# Substitutions in a minibinder against desulfoferrodoxin

A phenylalanine on a loop near the N-terminus of the target, desulfoferrodoxin, lay against the β-sheet of a 93-residue minibinder. Elsewhere in the site, the target's strands presented a mix of aromatic, acidic and basic side chains.

Target sequence: MSEKSLFCGINKPADPANMTESEKKHTPVIECPDSVKAGEPFTVKINVGGISHVMEETHHIQWIELYSGDNFNARFDLTPVFTKPEVSITLVKGGKHNKATLRATERCNVHGQWEAVKEITVTE

Starting binder: GYRVFNFAIEVRRFDRRMRRRLRRIARRVFRRLARAKGLARARPRIEIEGVRVDEHGRLWAFLEVPYYVDSDDDTVVVDRDEMRAAVQAEVDA

Modelled complex:
Amino acid sequence: MSEKSLFCGINKPADPANMTESEKKHTPVIECPDSVKAGEPFTVKINVGGISHVMEETHHIQWIELYSGDNFNARFDLTPVFTKPEVSITLVKGGKHNKATLRATERCNVHGQWEAVKEITVTE
Amino acid sequence: GYRVFNFAIEVRRFDRRMRRRLRRIARRVFRRLARAKGLARARPRIEIEGVRVDEHGRLWAFLEVPYYVDSDDDTVVVDRDEMRAAVQAEVDA
């Protein structure tokens, strides 16, 4: 049986308005202001996920990454057992563009890589 | 800015020889695709994070490829899916 592996690509909910429990546990949730001022720091919080994912040695979130578009911002390597898959980082955006797309990705060692995006406005 | 992409390559087995082969293939494919995008000066790091067995019993090697592009235009990238497919094809050959 030649089924596509959850490791092969980047996974996302089939229907974001009606996620399964598994999809809620794996889809990152990006919390930050919808609008930020260029040059002023702001906080981005990333939880995996809307239902907190387990962090067991055999089944856990290995890392969470944050991007601005395709530009890498940060990677958080998580250890199992004594962490929760919840991270925060302070960003500063330039005023060159009035929008930015935040992209969060994470990899579950059993269920593969998942991602979510959030568009924000950058004001001068 | 820095670019990073992660992808998995299905392998029949994973030992020191396969690790070296994956790094060689990935670097060659990256340079070819980067040249086609006008990024001939981009120098990737090919890191193999490890292997996992999927839900179907197949073995996958996980690669991370950071590289730097001296441009703010985030459309100036090596395509992750194109990279994965080309590397997979050479591994399967």

All structures and binding effects here were computed, and confirming them would take experiments. Each design was compared with the parent sequence, meaning the best one up to that point. Substitutions always refer to the binder.

## V53I + R84I

V53, in strand 2, grazed target F7, and R84, in helix 2, grazed target C8. The design ranked about level with the parent sequence, which was retained. I53 still brushed F7, I84 found no steady partner, and binder D74 gained contact with target G69. Both substituted positions seemed peripheral.

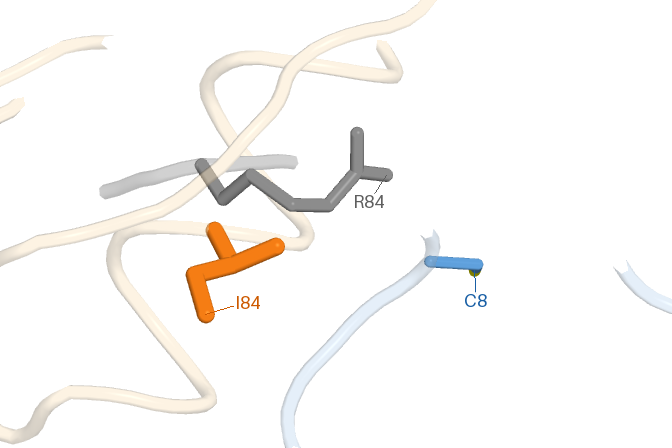
R84I near target C8, with the old side chain in gray, the new one in orange and the target in blue. These views use one predicted model apiece and draw its polar contacts as dashes; the text goes by what most predictions agree on, which may be fewer bonds.

## D72K

Loop residue D72 made only glancing contact with target N71. With lysine there, computed binding fell sharply. The binder could not be placed reliably, and so slight an original contact did not explain the loss.

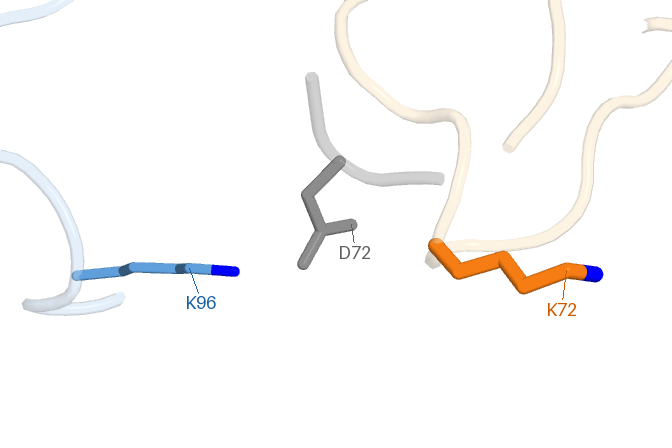
D72K overlaid on the parent's pose, with target K96.

## Y2E

Y2, in strand 1, shared a backbone-to-backbone hydrogen bond with target F72. The glutamate design ranked far worse and had no dependable binding geometry. Glutamate can form the same backbone bond, so its negative charge or lower strand propensity may have been responsible.

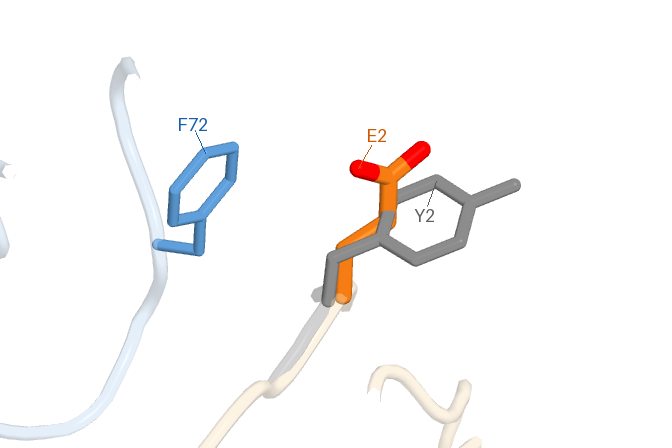
Y2E overlaid on the parent's pose, beside target F72.

## R52Y

From strand 2, R52 rested against target F7 and N109 and hydrogen-bonded to the N109 backbone. By the model, tyrosine made the design much less likely to bind. No convincing complex emerged, perhaps because a rigid ring could not reproduce arginine's reach to that backbone.

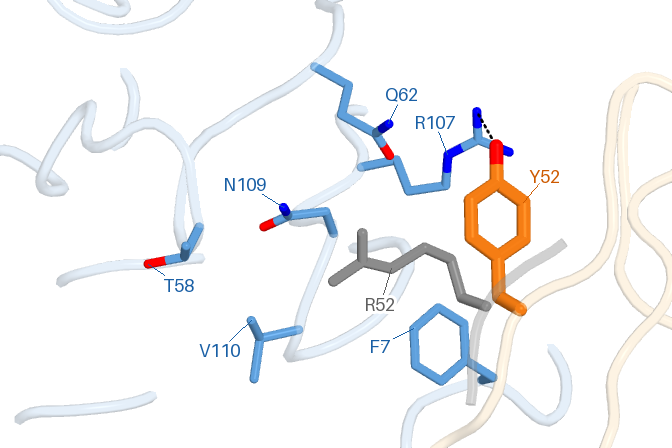
R52Y among target F7, T58, R107, N109 and V110.

## W60L

W60, in strand 3, covered target S5, F7 and C8. The modelled interaction became far weaker with leucine, and the binder's placement was uncertain. This loop probably needed a broader, flatter partner.

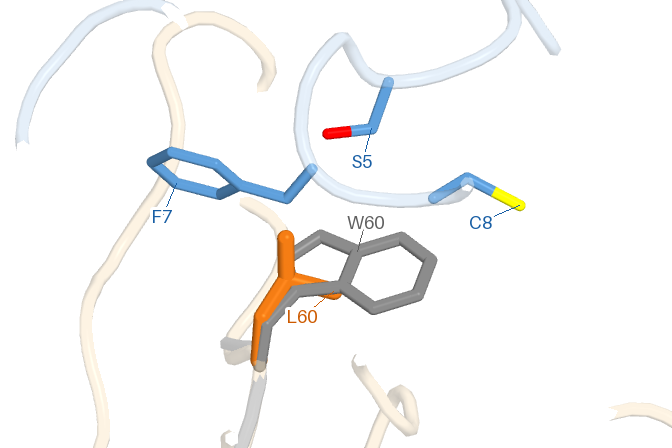
W60L overlaid on the parent's pose, with target S5, F7 and C8.

## R58Y + F62D

In strand 3, R58 hydrogen-bonded to the backbone of target E3, while F62 leaned on target F7 and R107. The pair ranked far worse, leaving no trustworthy arrangement to inspect. A carboxylate beside the F7 ring was plausibly costly, although its effect could not be separated from the loss of R58.

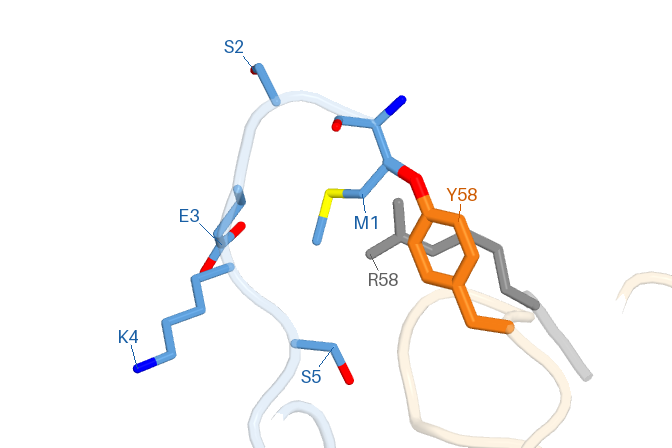
R58Y beside target residues M1 through S5.

## D54L + D74E

D54, in strand 2, lay against target S5 and F7 and hydrogen-bonded to S5. Loop residue D74 skimmed target G69, D70 and N71. Computed binding dropped steeply, and the complex was poorly defined. Leucine's side chain could not keep the S5 bond, but either substitution might have done the damage.

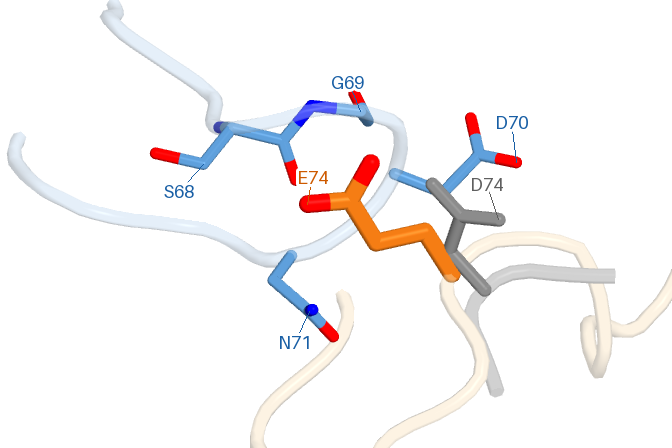
D74E overlaid on the parent's pose, with target S68, G69, D70 and N71.

## R3E

R3, in strand 1, sat against target D70 and hydrogen-bonded to target N71. Reversing its charge greatly weakened the modelled interaction. No reliable placement was found; repulsion from D70 and loss of the N71 bond were both plausible causes.

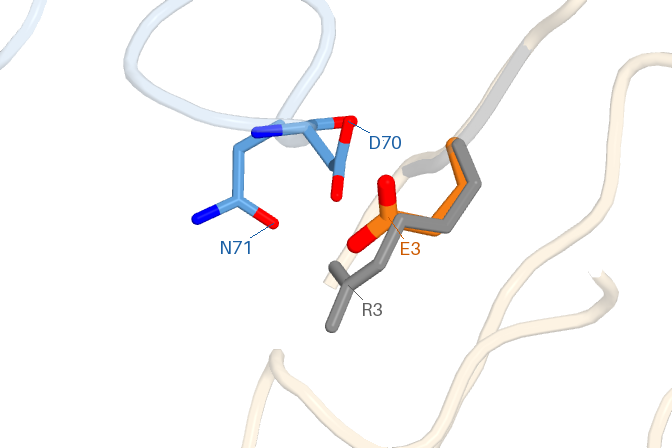
R3E overlaid on the parent's pose, beside target D70 and N71.

## N6R + E55D

N6, in strand 1, contacted target W63 and hydrogen-bonded to target E65, while loop residue E55 brushed target K4, S5 and L6. This design ranked worse, so the starting binder remained the parent sequence. The new contacts were unresolved. Arginine may have been too long for the asparagine's space, though E55D could have contributed.

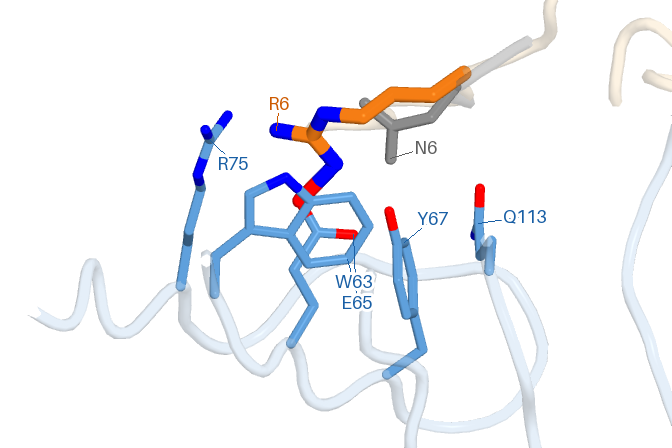
N6R among target W63, E65, Y67, R75 and Q113.

## E64R

E64, in strand 3, formed a salt bridge with target R75 but also lay close to the negative charge of target E65. Computed binding rose sharply with arginine, and this design became the parent sequence.

R64 formed a salt bridge with E65 and lay against R75 despite their shared charge. Each version therefore combined an attraction with a repulsion. Arginine probably had the better bargain because guanidinium groups spread their charge and can stack, whereas neighboring carboxylates gain little in compensation.

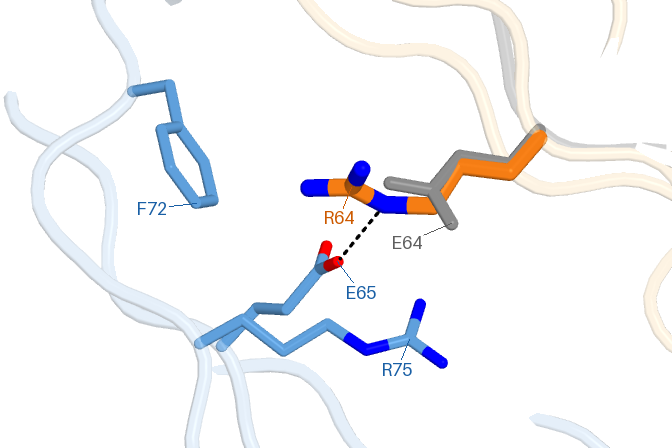
E64R with target E65, F72 and R75.

## G1Q + N6E

G1, at the start of strand 1, grazed target N71. N6 touched target W63 and now hydrogen-bonded to both target E65 and R75. The design ranked far below the parent sequence and yielded no credible complex. A neutral amide may suit the space between opposite charges better than either glutamate or arginine, although neither N6 substitution was tested alone.

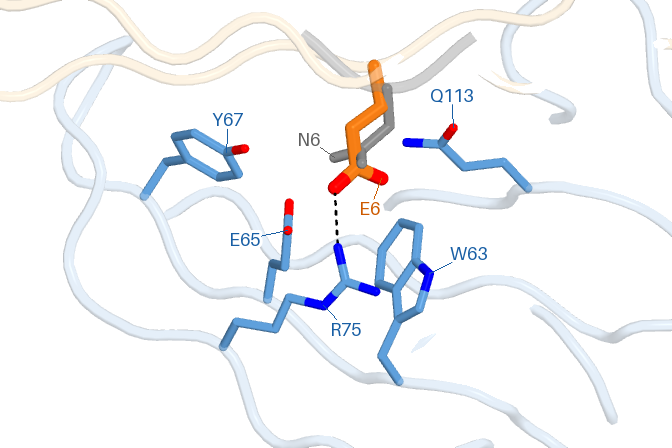
N6E among target W63, E65, Y67, R75 and Q113.

## Y2K + V53R

In this parent sequence, Y2 rested against target F72 as well as bonding to its backbone, and V53 grazed target F7. The modelled interaction grew stronger, and both substitutions were carried forward.

K2 preserved the F72 contacts and R53 only brushed F7, while binder V4 lost a backbone hydrogen bond to target Y67. These contacts did not explain the gain. They did suggest that position 2 needed no aromatic ring, making charge a likelier explanation for the Y2E result.

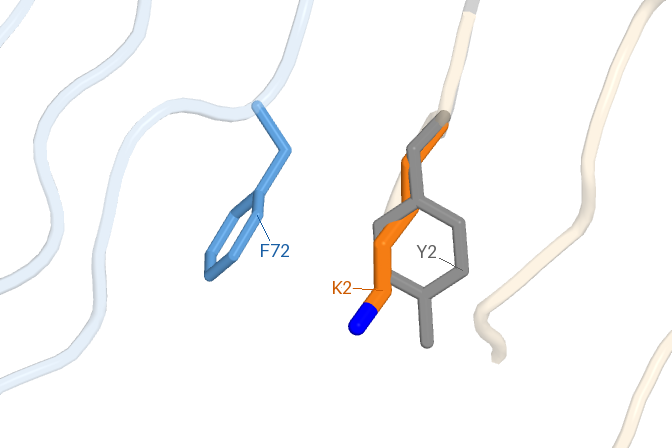
Y2K beside target F72.

## F62W + V77S

F62 lay against target F7 and R107, and loop residue V77 against target D70. This design ranked better and became the next parent sequence.

W62 kept the old contacts and also reached target G112, while S77 added a hydrogen bond to D70. Binder K2 gained a backbone hydrogen bond to target N71, binder R3 settled against N71, and binder D74 met target S68. Binder R80 left target I10. The larger ring and the new hydroxyl were both plausible contributors, but neither was isolated.

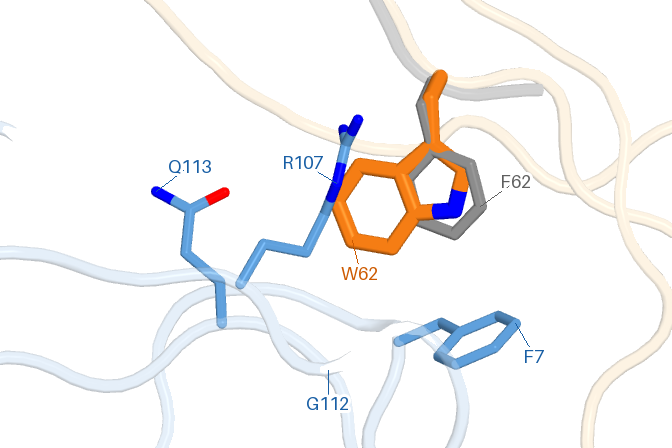
F62W with target F7, R107, G112 and Q113.

## R52D + H56N

R52 still touched target F7 and N109 and bonded to the N109 backbone, while loop residue H56 rested on target E3. Computed binding went down, and the pair was set aside.

D52 touched only F7, and N56 had no lasting contact. Binder R58 lost its bond to the E3 backbone, although binder R80 and R84 gained contacts with target I10 and C8, respectively. A looser hold around N109 and E3 probably outweighed those additions.

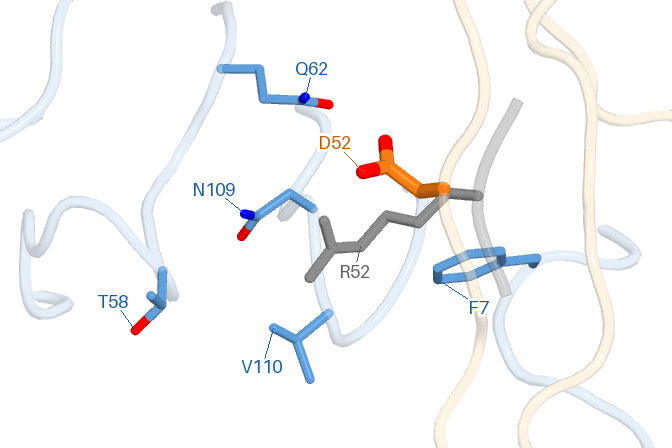
R52D with target F7, T58, Q62, N109 and V110.

## R3W + R52W

R3 contacted target D70 and N71, hydrogen-bonding to the latter, and R52 spanned target F7 and N109. By the model, the double tryptophan design was far less likely to bind.

W3 stayed against D70 and N71 without the hydrogen bond, and W52 kept F7 but lost N109. Binder K2 lost its N71 bond and binder D74 left target S68 and G69, while binder V4 and R80 regained earlier contacts. Bulk apparently could not replace arginine's hydrogen bonding, though each position's share remained unknown.

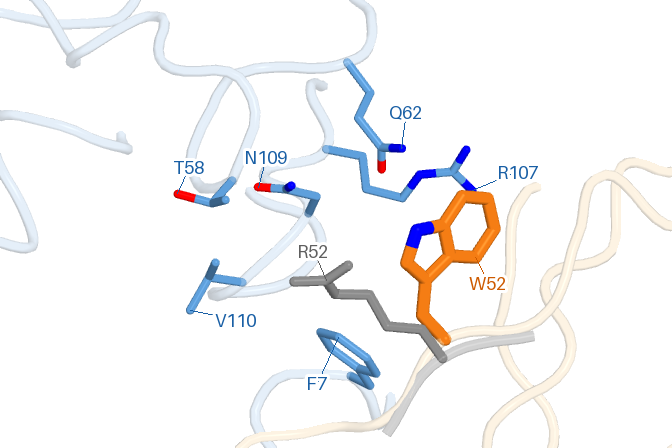
R52W among target F7, T58, R107, N109 and V110.

## W60F

W60 still covered target S5, F7 and C8. Phenylalanine left computed binding essentially unchanged, and the parent sequence was kept. F60 reached the same residues. Together with the leucine result in an earlier parent, this suggested that an aromatic face mattered more than tryptophan's full size.

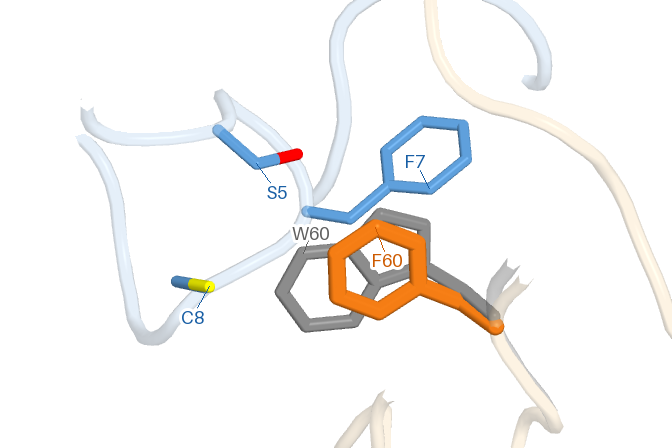
W60F against target S5, F7 and C8.

## Y2K + V53R + F62W + E64R + V77S

The best design overall carried these substitutions. It ranked far better than the starting binder, and its interface was predicted with confidence.

Final binder: GKRVFNFAIEVRRFDRRMRRRLRRIARRVFRRLARAKGLARARPRIEIEGVRRDEHGRLWAWLRVPYYVDSDDDTVSVDRDEMRAAVQAEVDA

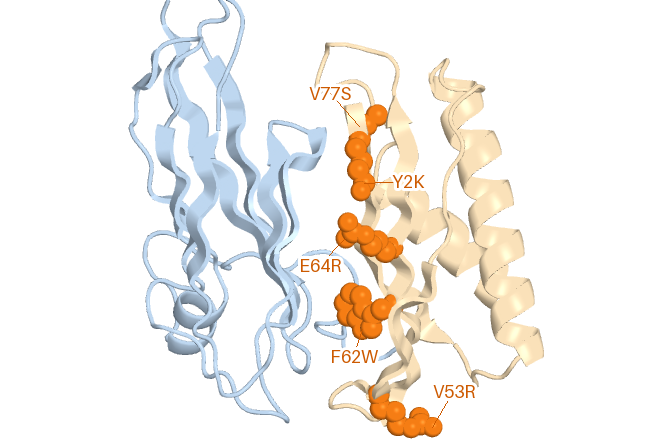
The final complex, with the target in pale blue, the binder in pale orange and side chains that differ from the start as orange spheres.

## What the predictions favored

Around target F7, the predictions favored aromatic side chains on binder strand 3: tryptophan or phenylalanine at 60, and tryptophan at 62, which arrived together with a serine at 77 that bonded to target D70. The clearest single gain came from arginine at binder position 64, paired with target E65 and lying against target R75.

Polar contacts completed the interface. The best design kept binder R52 bonded to the target N109 backbone, binder R3 to target N71, binder N6 to target E65, and binder D54 to target S5. Binder E49 formed salt bridges with target R75 and R107 but was never varied. Binder position 2 paired with the target F72 backbone as either tyrosine or lysine.

In the binder, the predictions argued against glutamate at 2 or 3, leucine at 60, lysine at 72 and every tested replacement of R52. Charged residues at 6, leucine at 54 and aspartate at 62 also looked unfavorable, though that evidence came only from paired substitutions.